Researcher: The starting design is a nanobody against the ADP-ribosyl cyclase/cyclic ADP-ribose hydrolase from Asteraceae. I number both chains sequentially from their first residue.
Target sequence: MAFVMSFLSSSFSVPTKRCRYDVFLSFRGEDTRNNFVDHLYSALIQKGIHAFRDDKALDKGKRISPELLKAIEESRFVVVVFSKNYAHSTWCLDELVKIMECQNQVGQKVFPVFYHVDPSHVRGQKGDFDIAFQGHEKMFRGELNKVNNWRKALVAASDLSGWHVSVDNG
Starting binder sequence: DVQLVESGGGVVQPGGSLRLSCVASGYSSPYSTFGWYRQAPGKEREKVAHIFTSDRTYYADSAKGRFTISRDESKNTVYLQMNSLRPEDTAAYYCRAFDYQTLTPYWGQGTLVTVSS

The two are predicted to dock like this:
């Protein structure tokens, strides 16, 4: 957490009037029992950094809303917190596809945080990520393009420079 | 299904102008982004311009200051206004859409632009 806060704080030395948010946070709420995302959000707000927290998407199998699409587009940075159950949420995965499209199309700055998960498991869809996709391939049999784009987004995000948070990183 | 039909290509002298049109059908307006790409013979397809769902725009360095992407939702059309054309702009130009309801990219068939003296 301290490394993420230090980097983000130093990155906001020049204001931009075209971005509604400084940071967009993508995360799975049920995995934040150590309050990592809540603590990060509070610390950002305390430093005057405008953050969007997508915690209301936790409850729904709904499609990504137009308002959420615009929030991602209008953010200077995006922080994606990968955690044990991230890929079990189809709306987290839909959100990730939008994030990675922005990164690919316009070079939006995206920073993955691997919160108690092995980055290679995210990239290769192993362990908990494999279990999630076994379910998605059954549920979305008629929509293989959607499942394929979810997998591609995870690979692309895992190739970005980011942070691995573990017990050893303290 | 999203379908994209480009038009407006042609032969033009250096310094000239062209406006490309991309007529789109079968898309959901607040859920779709659009872009223009180009591919010269023997080269990889490259991004030229992008327009977000919020109507914010982005341009490749080669296009900045000369090209303008816009859209007219009433006509379901995305435009690329190309000014101060150079021989190195010679390429096939493709319209691309990404639909966030289906998580699917769509491509047009392309329109040829030739800039020659």
């Amino acid at each position: 957490m301290a490394f993420v806060m230090s980097f983000l704080s130093s990155s906001f030395s020049v204001p931009t009037k075209r971005c509604r948010y400084d940071v967009f946070l993508s995360f799975r709420g049920e995995d934040t029992r150590n309050n990592f995302v809540d603590h990060l959000y509070s610390a950002l707000i305390q430093k005057g950094i405008h953050a969007f927290r997508d915690d209301k998407a936790l409850d729904k199998g709904k499609r990504i809303s137009p308002e959420l699409l615009k929030a991602i587009e209008e953010s200077r940075f995006v922080v994606v917190v990968f955690s044990k159950n991230y890929a079990h949420s189809t709306w987290c995965l839909d959100e990730l596809v939008k994030i990675m499209e922005c990164q690919n199309q316009v070079g939006q700055k995206v920073f993955p945080v691997f919160y108690h998960v092995d980055p290679s498991h995210v990239r290769g869809q192993k362990g908990d990520f494999d279990i999630a996709f076994q379910g998605h391939e059954k549920m979305f049999r008629g929509e293989l393009n959607k499942v394929n784009n979810w997998r591609k987004a995870l690979v692309a995000a895992s190739d970005l420079s980011g942070w691995h948070v573990s017990v050893d990183n303290g | 299904d999203v379908q994209l039909v480009e038009s407006g290509g042609g032969v033009v002298q250096p310094g000239g102008s062209l406006r490309l049109s991309c007529v789109a059908s079968g898309y959901s307006s607040p859920y779709s982004t659009f872009g223009w790409y180009r591919q010269a013979p023997g080269k990889e397809r490259e991004k030229v311009a992008h327009i977000f769902t919020s109507d914010r725009t982005y341009y490749a360095d080669s296009a900045k200051g000369r090209f303008t992407i816009s859209r007219d939702e009433s006509k379901n059309t995305v435009y690329l206004q190309m000014n101060s054309l150079r021989p190195e702009d010679t390429a096939a130009y493709y319209c691309r859409a990404f639909d966030y309801q289906t998580l699917t990219p769509y491509w047009g068939q392309g329109t040829l632009v030739t800039v020659s003296s």
How does the binder sit?

Modeller: All three CDR loops lie across target helices. In CDR1, the binder's Pro30 and Tyr31 rest on the target's Pro66. In CDR2, Thr53 and Ser54 hydrogen-bond to the target's Glu73, while Phe52 and Tyr58 reach its Val106. In CDR3, Arg96 forms a salt bridge with the target's Glu101, and Phe98, Tyr100 and Leu103 cover greasy patches around its Val97, Leu69 and Trp150. The structures, like every change in binding we discuss, are computed predictions, not measurements.

Researcher: Step 1 has two mutations: glycine in place of Ser54 in CDR2, and tyrosine in place of Leu103 in CDR3. What happens?

Modeller: The pair underperforms the baseline by a wide margin in silico, so the baseline stays. Gly54 keeps its backbone hydrogen bond to the target's Glu73 but has no side chain to make the second one. Tyr103 touches more of the target than Leu103 did and hydrogen-bonds to its Asp94, yet the backbone bond to Asn149 goes. The lost polar side chain at 54 may matter, but the mutations aren't separated.

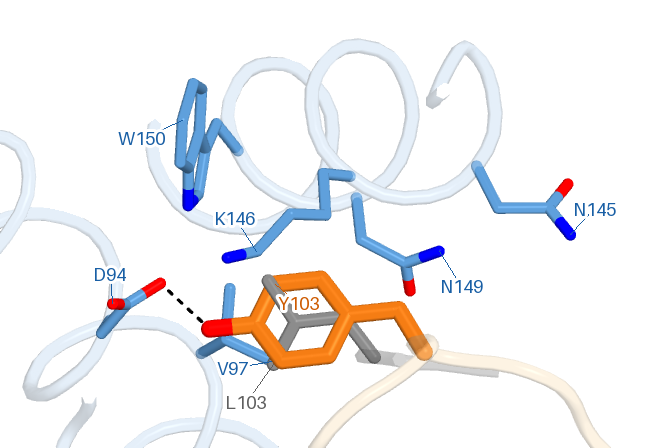
Tyrosine in place of Leu103 near the target's Asp94, Val97, Asn145, Lys146, Asn149 and Trp150; old side chain gray, new one orange, target residues blue. These views use one predicted model apiece and draw its polar contacts as dashes; only those that persist from model to model count as bonds in the text.

Researcher: Step 2 puts valine in place of Phe52, leucine in place of Phe98 and leucine in place of Thr104. Phe52 touches the target's Glu73 and Val106, Phe98 its Val97 and Glu101, and Thr104 hydrogen-bonds to its Asn145.

Modeller: In silico, this triple falls far short of the baseline, which is kept. The model can't place the variant with confidence, so there are no new contacts to read. One plausible cause is the loss of two aromatic rings at once.

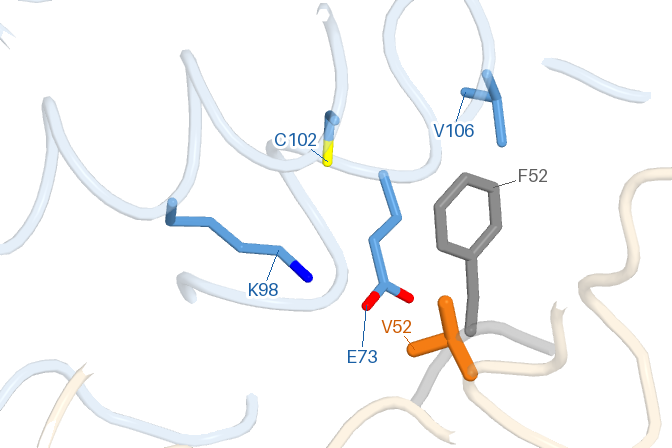
Valine in place of Phe52, laid onto the earlier design's pose, near the target's Glu73, Lys98, Cys102 and Val106.

Researcher: Step 3 combines proline in place of Phe52, aspartate in place of Tyr58 and leucine in place of Phe98. Tyr58 sits in CDR2 against the target's Val106.

Modeller: It underperforms heavily in silico, and the baseline is unchanged. Again the predicted placement is unreliable. Aspartate is charged where Tyr58 met a greasy valine, which probably doesn't help, though any of the three could be responsible.

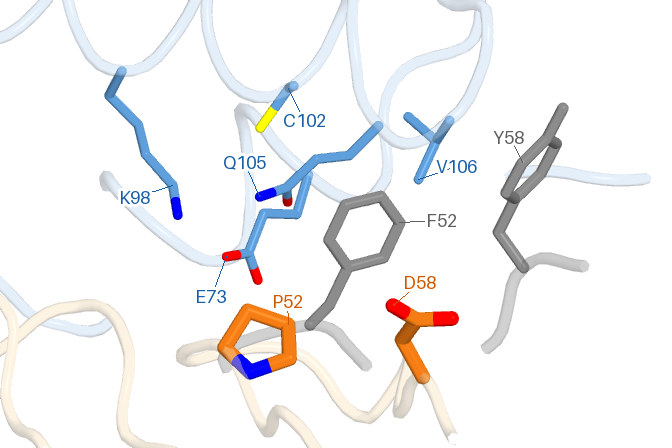
Proline in place of Phe52 and aspartate in place of Tyr58, near the target's Glu73, Lys98, Cys102, Gln105 and Val106.

Researcher: Step 4 stays in CDR3: leucine in place of Phe98, phenylalanine in place of Tyr100 and proline in place of Leu103. Tyr100 covers the target's Leu69, Lys98 and Glu101. Leu103 packs against its Val97, Lys146 and Trp150, with a backbone hydrogen bond to Asn149.

Modeller: The baseline wins easily in silico and remains in place. No trustworthy pose emerges. Proline lacks the backbone hydrogen that most residues can donate and it stiffens a loop, so it may disturb this stretch, but the trial can't single it out.

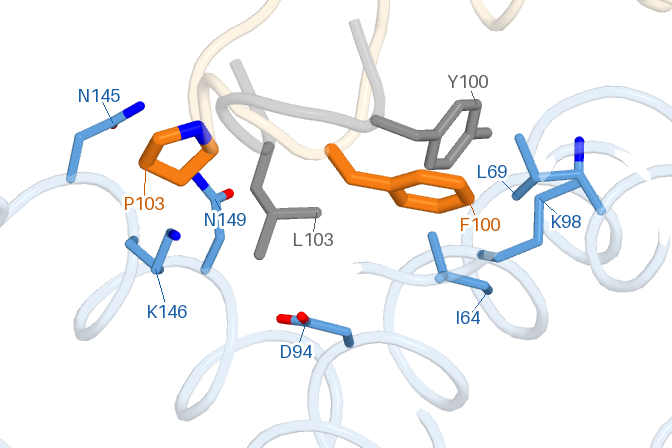
Phenylalanine in place of Tyr100 and proline in place of Leu103, laid onto the earlier design's pose, near the target's Ile64, Leu69, Asp94, Lys98, Asn145, Lys146 and Asn149.

Researcher: Step 5 has four mutations: isoleucine in place of Tyr31, asparagine in place of Thr53, glutamate in place of Tyr100 and tryptophan in place of Gln101. Gln101 only grazes the target's Arg63 and Lys146.

Modeller: This one also underperforms by a wide margin in silico, leaving the baseline as it was. The variant's position is too uncertain to interpret. Glu100 would place a negative charge where the baseline has an aromatic ring near the target's Leu69 and Glu101, a likely handicap among several changes.

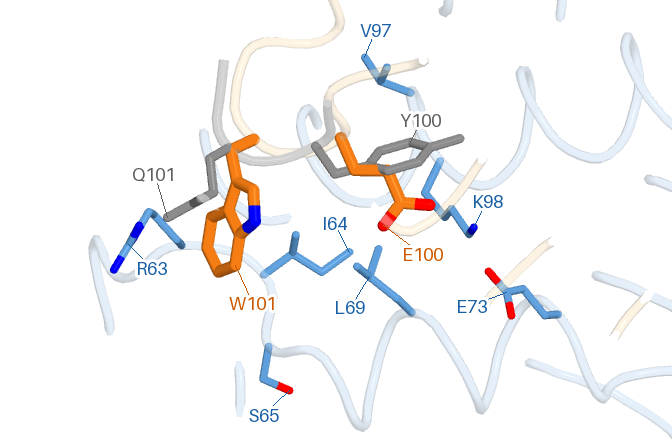
Glutamate in place of Tyr100 and tryptophan in place of Gln101, laid onto the earlier design's pose, near the target's Arg63, Ile64, Ser65, Leu69, Glu73, Val97 and Lys98.

Researcher: Step 6 puts phenylalanine in place of Arg56 and lysine in place of Tyr100. Arg56, in CDR2, hydrogen-bonds to the backbone of the target's Glu73.

Modeller: Far worse than the baseline in silico, so neither mutation is kept. The model settles on no dependable pose. Lys100 would bring a positive charge close to the target's Lys98, which may repel it, while Phe56 can't replace the arginine's hydrogen bond.

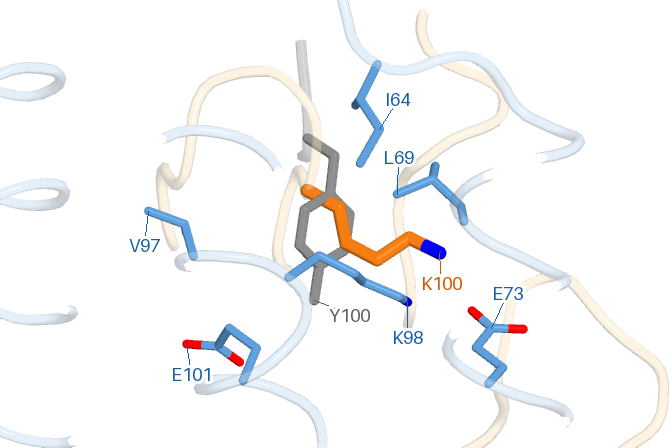
Lysine in place of Tyr100, laid onto the earlier design's pose, near the target's Ile64, Leu69, Glu73, Val97, Lys98 and Glu101.

Researcher: Step 7 pairs tryptophan in place of Tyr58 with valine in place of Tyr100. How does that compare?

Modeller: It trails the baseline by a large gap in silico, and the baseline holds. Here the contacts are readable. Val100 still meets the target's Leu69 but loses Lys98 and Glu101, and Trp58 makes only slight contact with Val106. Elsewhere the binder's Arg96 and Leu103 gain contacts, while Pro30 leaves the target's Pro66. Valine is probably too small to cover what Tyr100 covered.

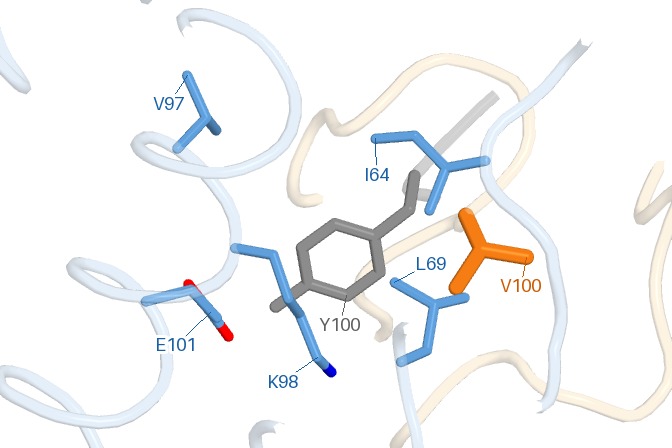
Valine in place of Tyr100 near the target's Ile64, Leu69, Val97, Lys98 and Glu101.

Researcher: Step 8 tests lysine in place of Phe52 and glutamate in place of Tyr100.

Modeller: Together they underperform badly in silico, and the baseline carries on. The pose isn't reliable enough to give contacts. Both mutations swap an aromatic side chain for a charged one, which likely suits the greasy neighbours, the target's Val106 and Leu69, poorly.

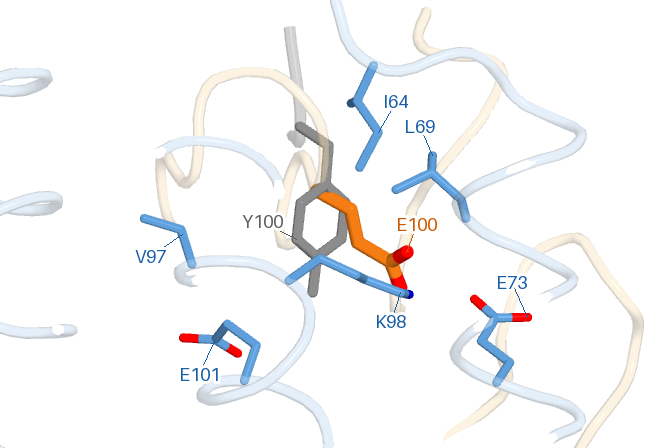
Glutamate in place of Tyr100, laid onto the earlier design's pose, near the target's Ile64, Leu69, Glu73, Val97, Lys98 and Glu101.

Researcher: Step 9 has leucine in place of Pro30, serine in place of Thr53 and alanine in place of Arg96.

Modeller: The triple is far behind the baseline in silico and isn't adopted. Leu30 still rests on the target's Pro66, and Ser53 keeps both hydrogen bonds to Glu73. Ala96, however, has no steady contact, so the salt bridge with the target's Glu101 is gone, and Phe98 no longer packs there either. Losing that charge pair is the likeliest reason.

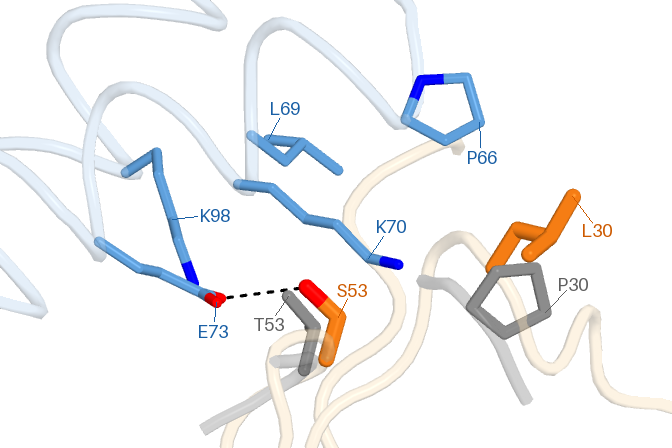
Leucine in place of Pro30 and serine in place of Thr53, near the target's Pro66, Leu69, Lys70, Glu73 and Lys98.

Researcher: Step 10 brings aspartate in place of Thr33 in CDR1, threonine in place of Ser54, phenylalanine in place of Tyr100 and leucine in place of Gln101. Thr33 makes only slight contact with the target's Glu73 and Lys98.

Modeller: The group underperforms in silico, by a clear but less extreme margin, and the baseline stands. Asp33 forms a salt bridge with the target's Lys98, though it also sits near the like-charged Glu73. Thr54 keeps its hydrogen bonds and adds Lys70, Phe100 keeps all its contacts, and Leu101 packs on Arg63. These contacts don't explain the drop.

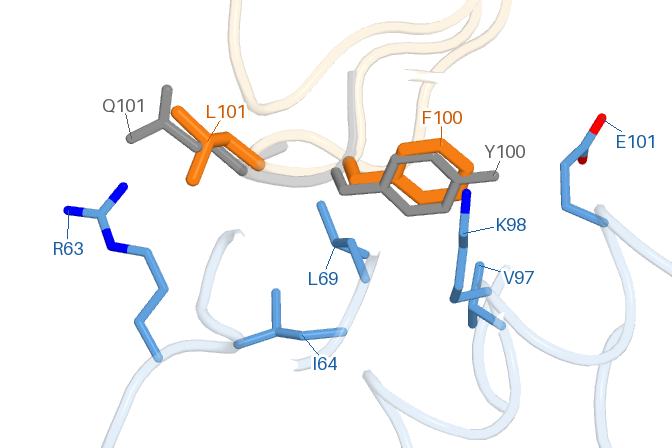
Phenylalanine in place of Tyr100 and leucine in place of Gln101, near the target's Arg63, Ile64, Leu69, Val97, Lys98 and Glu101.

Researcher: Step 11 combines isoleucine in place of Thr53 with phenylalanine in place of Tyr100.

Modeller: This pair outperforms the baseline in silico, so both mutations carry forward. Ile53 gives up the side-chain hydrogen bond to the target's Glu73 but keeps the backbone one, and now packs on Leu69 and Lys70. Phe100 keeps its old contacts and adds Val97. Extra greasy contact around Leu69 may account for the gain, though the two aren't tested apart.

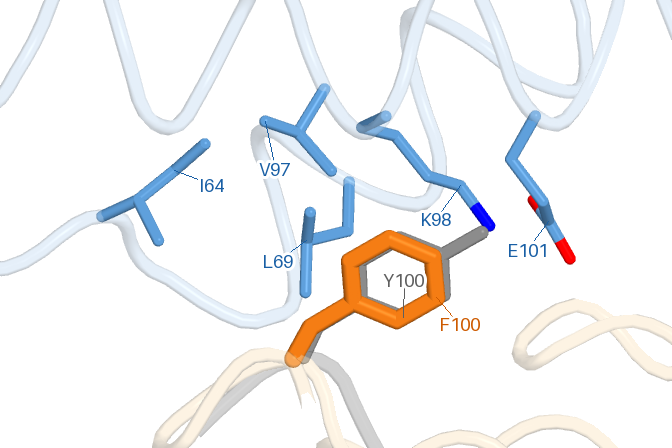
Phenylalanine in place of Tyr100 near the target's Ile64, Leu69, Val97, Lys98 and Glu101.

Researcher: Step 12 adds glutamate in place of Pro30, leucine in place of Phe52 and arginine in place of Thr104. On this baseline, Phe52 touches the target's Glu73, Cys102, Gln105 and Val106.

Modeller: The triple beats the new baseline in silico and replaces it. Glu30 still rests on the target's Pro66. Leu52 keeps Glu73 and Val106 but drops the other two, and Arg104 trades a hydrogen bond to Asn145 for packing. The binder's Tyr31 gains Leu69, while Arg56 loses its hydrogen bond. With contacts both won and lost, the reason for the improvement is unclear.

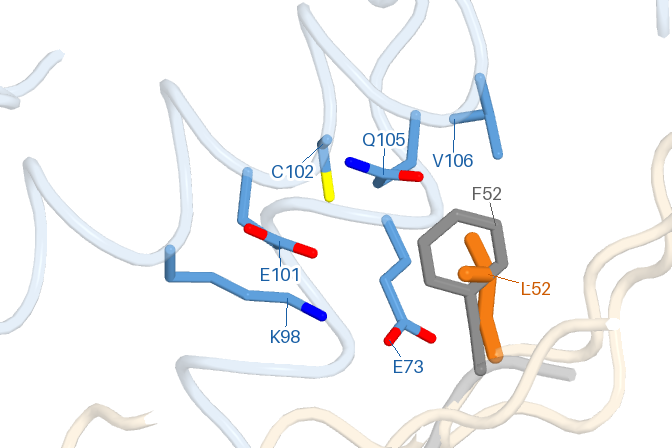
Leucine in place of Phe52 near the target's Glu73, Lys98, Glu101, Cys102, Gln105 and Val106.

Researcher: Step 13 tests proline in place of Tyr31, arginine in place of Ile53, tyrosine in place of Phe98 and arginine in place of Leu103. Tyr31 now packs on the target's Pro66 and Leu69 and hydrogen-bonds to the backbone of Ile64.

Modeller: All four together underperform by a wide margin in silico, and the step 12 design remains the baseline. Its variant can't be positioned confidently. Arg53 and Arg103 would bring positive charge near the target's Lys70 and Lys146, a probable source of repulsion.

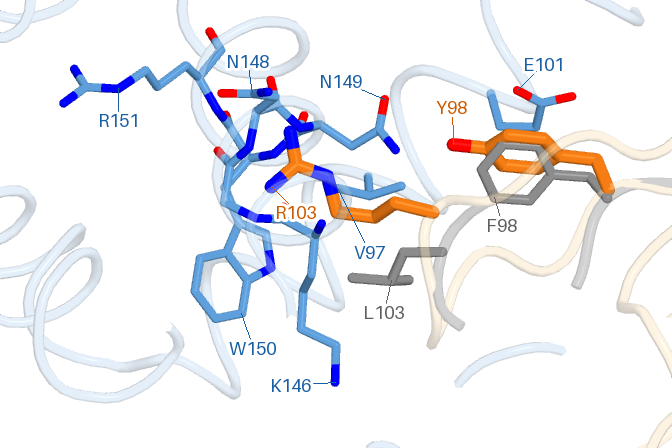
Tyrosine in place of Phe98 and arginine in place of Leu103, laid onto the earlier design's pose, near the target's Val97, Glu101, Lys146, Val147, Asn148, Asn149, Trp150 and Arg151.

Researcher: Step 14 has aspartate in place of Thr33, serine in place of Gln101, valine in place of Thr102 and glutamate in place of Pro105. Thr102 and Pro105 have no steady target contact.

Modeller: The baseline is outperformed in silico, and all four mutations are carried forward. Asp33 again pairs with the target's Lys98 despite nearby Glu73. The backbones of Ser101 and Val102 now hydrogen-bond to Arg63 and Asn145, while Glu105 still touches nothing steadily. The added polar links may help, but no single mutation can claim the gain.

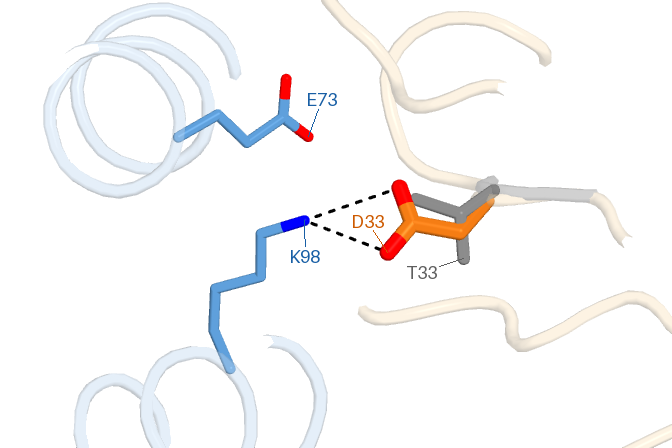
Aspartate in place of Thr33 near the target's Glu73 and Lys98.

Researcher: Step 15 puts glutamate in place of Tyr31 and leucine in place of Ile53.

Modeller: In silico the pair underperforms, clearly though not drastically, so the step 14 design stays the baseline. Glu31 gains a salt bridge with the target's Arg63 but loses Pro66, and the binder's Glu30 lets go of Pro66 too. Leu53 matches Ile53's contacts. Less greasy cover at Pro66 is a possible reason.

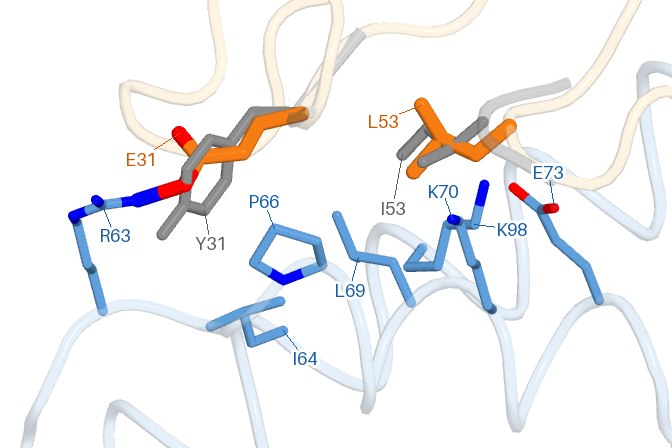
Glutamate in place of Tyr31 and leucine in place of Ile53, near the target's Arg63, Ile64, Pro66, Leu69, Lys70, Glu73 and Lys98.

Researcher: Which design is best overall?

Modeller: The step 14 design, which outperforms the starting one by a wide margin in silico.
Final binder sequence: DVQLVESGGGVVQPGGSLRLSCVASGYSSEYSDFGWYRQAPGKEREKVAHILISDRTYYADSAKGRFTISRDESKNTVYLQMNSLRPEDTAAYYCRAFDFSVLREYWGQGTLVTVSS

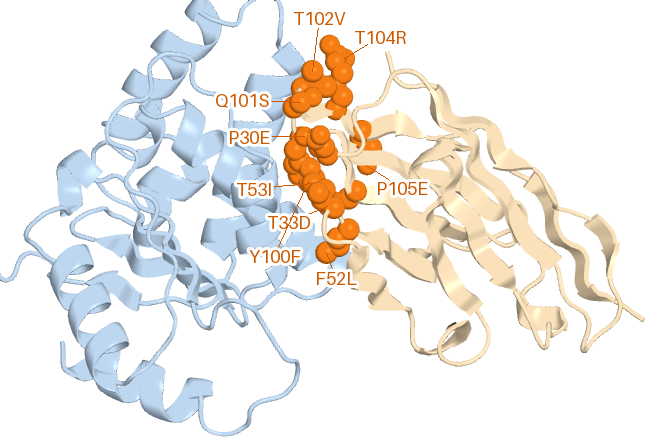
The whole final complex, target pale blue and binder pale orange, with the side chains that differ from the start as orange spheres.

Researcher: So what does this target want from a binder?

Modeller: The predictions favor greasy side chains over its Leu69, Val97 and Val106. At binder position 100, phenylalanine appears in the best design, while glutamate, lysine and valine appear only in losing groups. Phenylalanine has also been in losing groups, so it isn't sufficient alone. Position 98 favors phenylalanine, and 103 leucine. Position 52 accepts phenylalanine or leucine, whereas valine, proline and lysine there come only with losses. Isoleucine at 53 and tyrosine at 31 look like sound choices, with less certainty.

Charge should match its surroundings: Arg96 faces the target's Glu101, and Asp33 faces Lys98, though Asp33 features in both a losing and a winning group. Ser54 is worth keeping for its hydrogen bonds to Glu73. Position 30 looks tolerant, since proline, leucine and glutamate can all touch Pro66.

What to avoid is charge in the greasy patches, positive charge beside the target's lysines, and proline within the contacting loops. Every step mixes mutations, so these are leanings, not proofs, and whether any of these designs really binds remains unknown.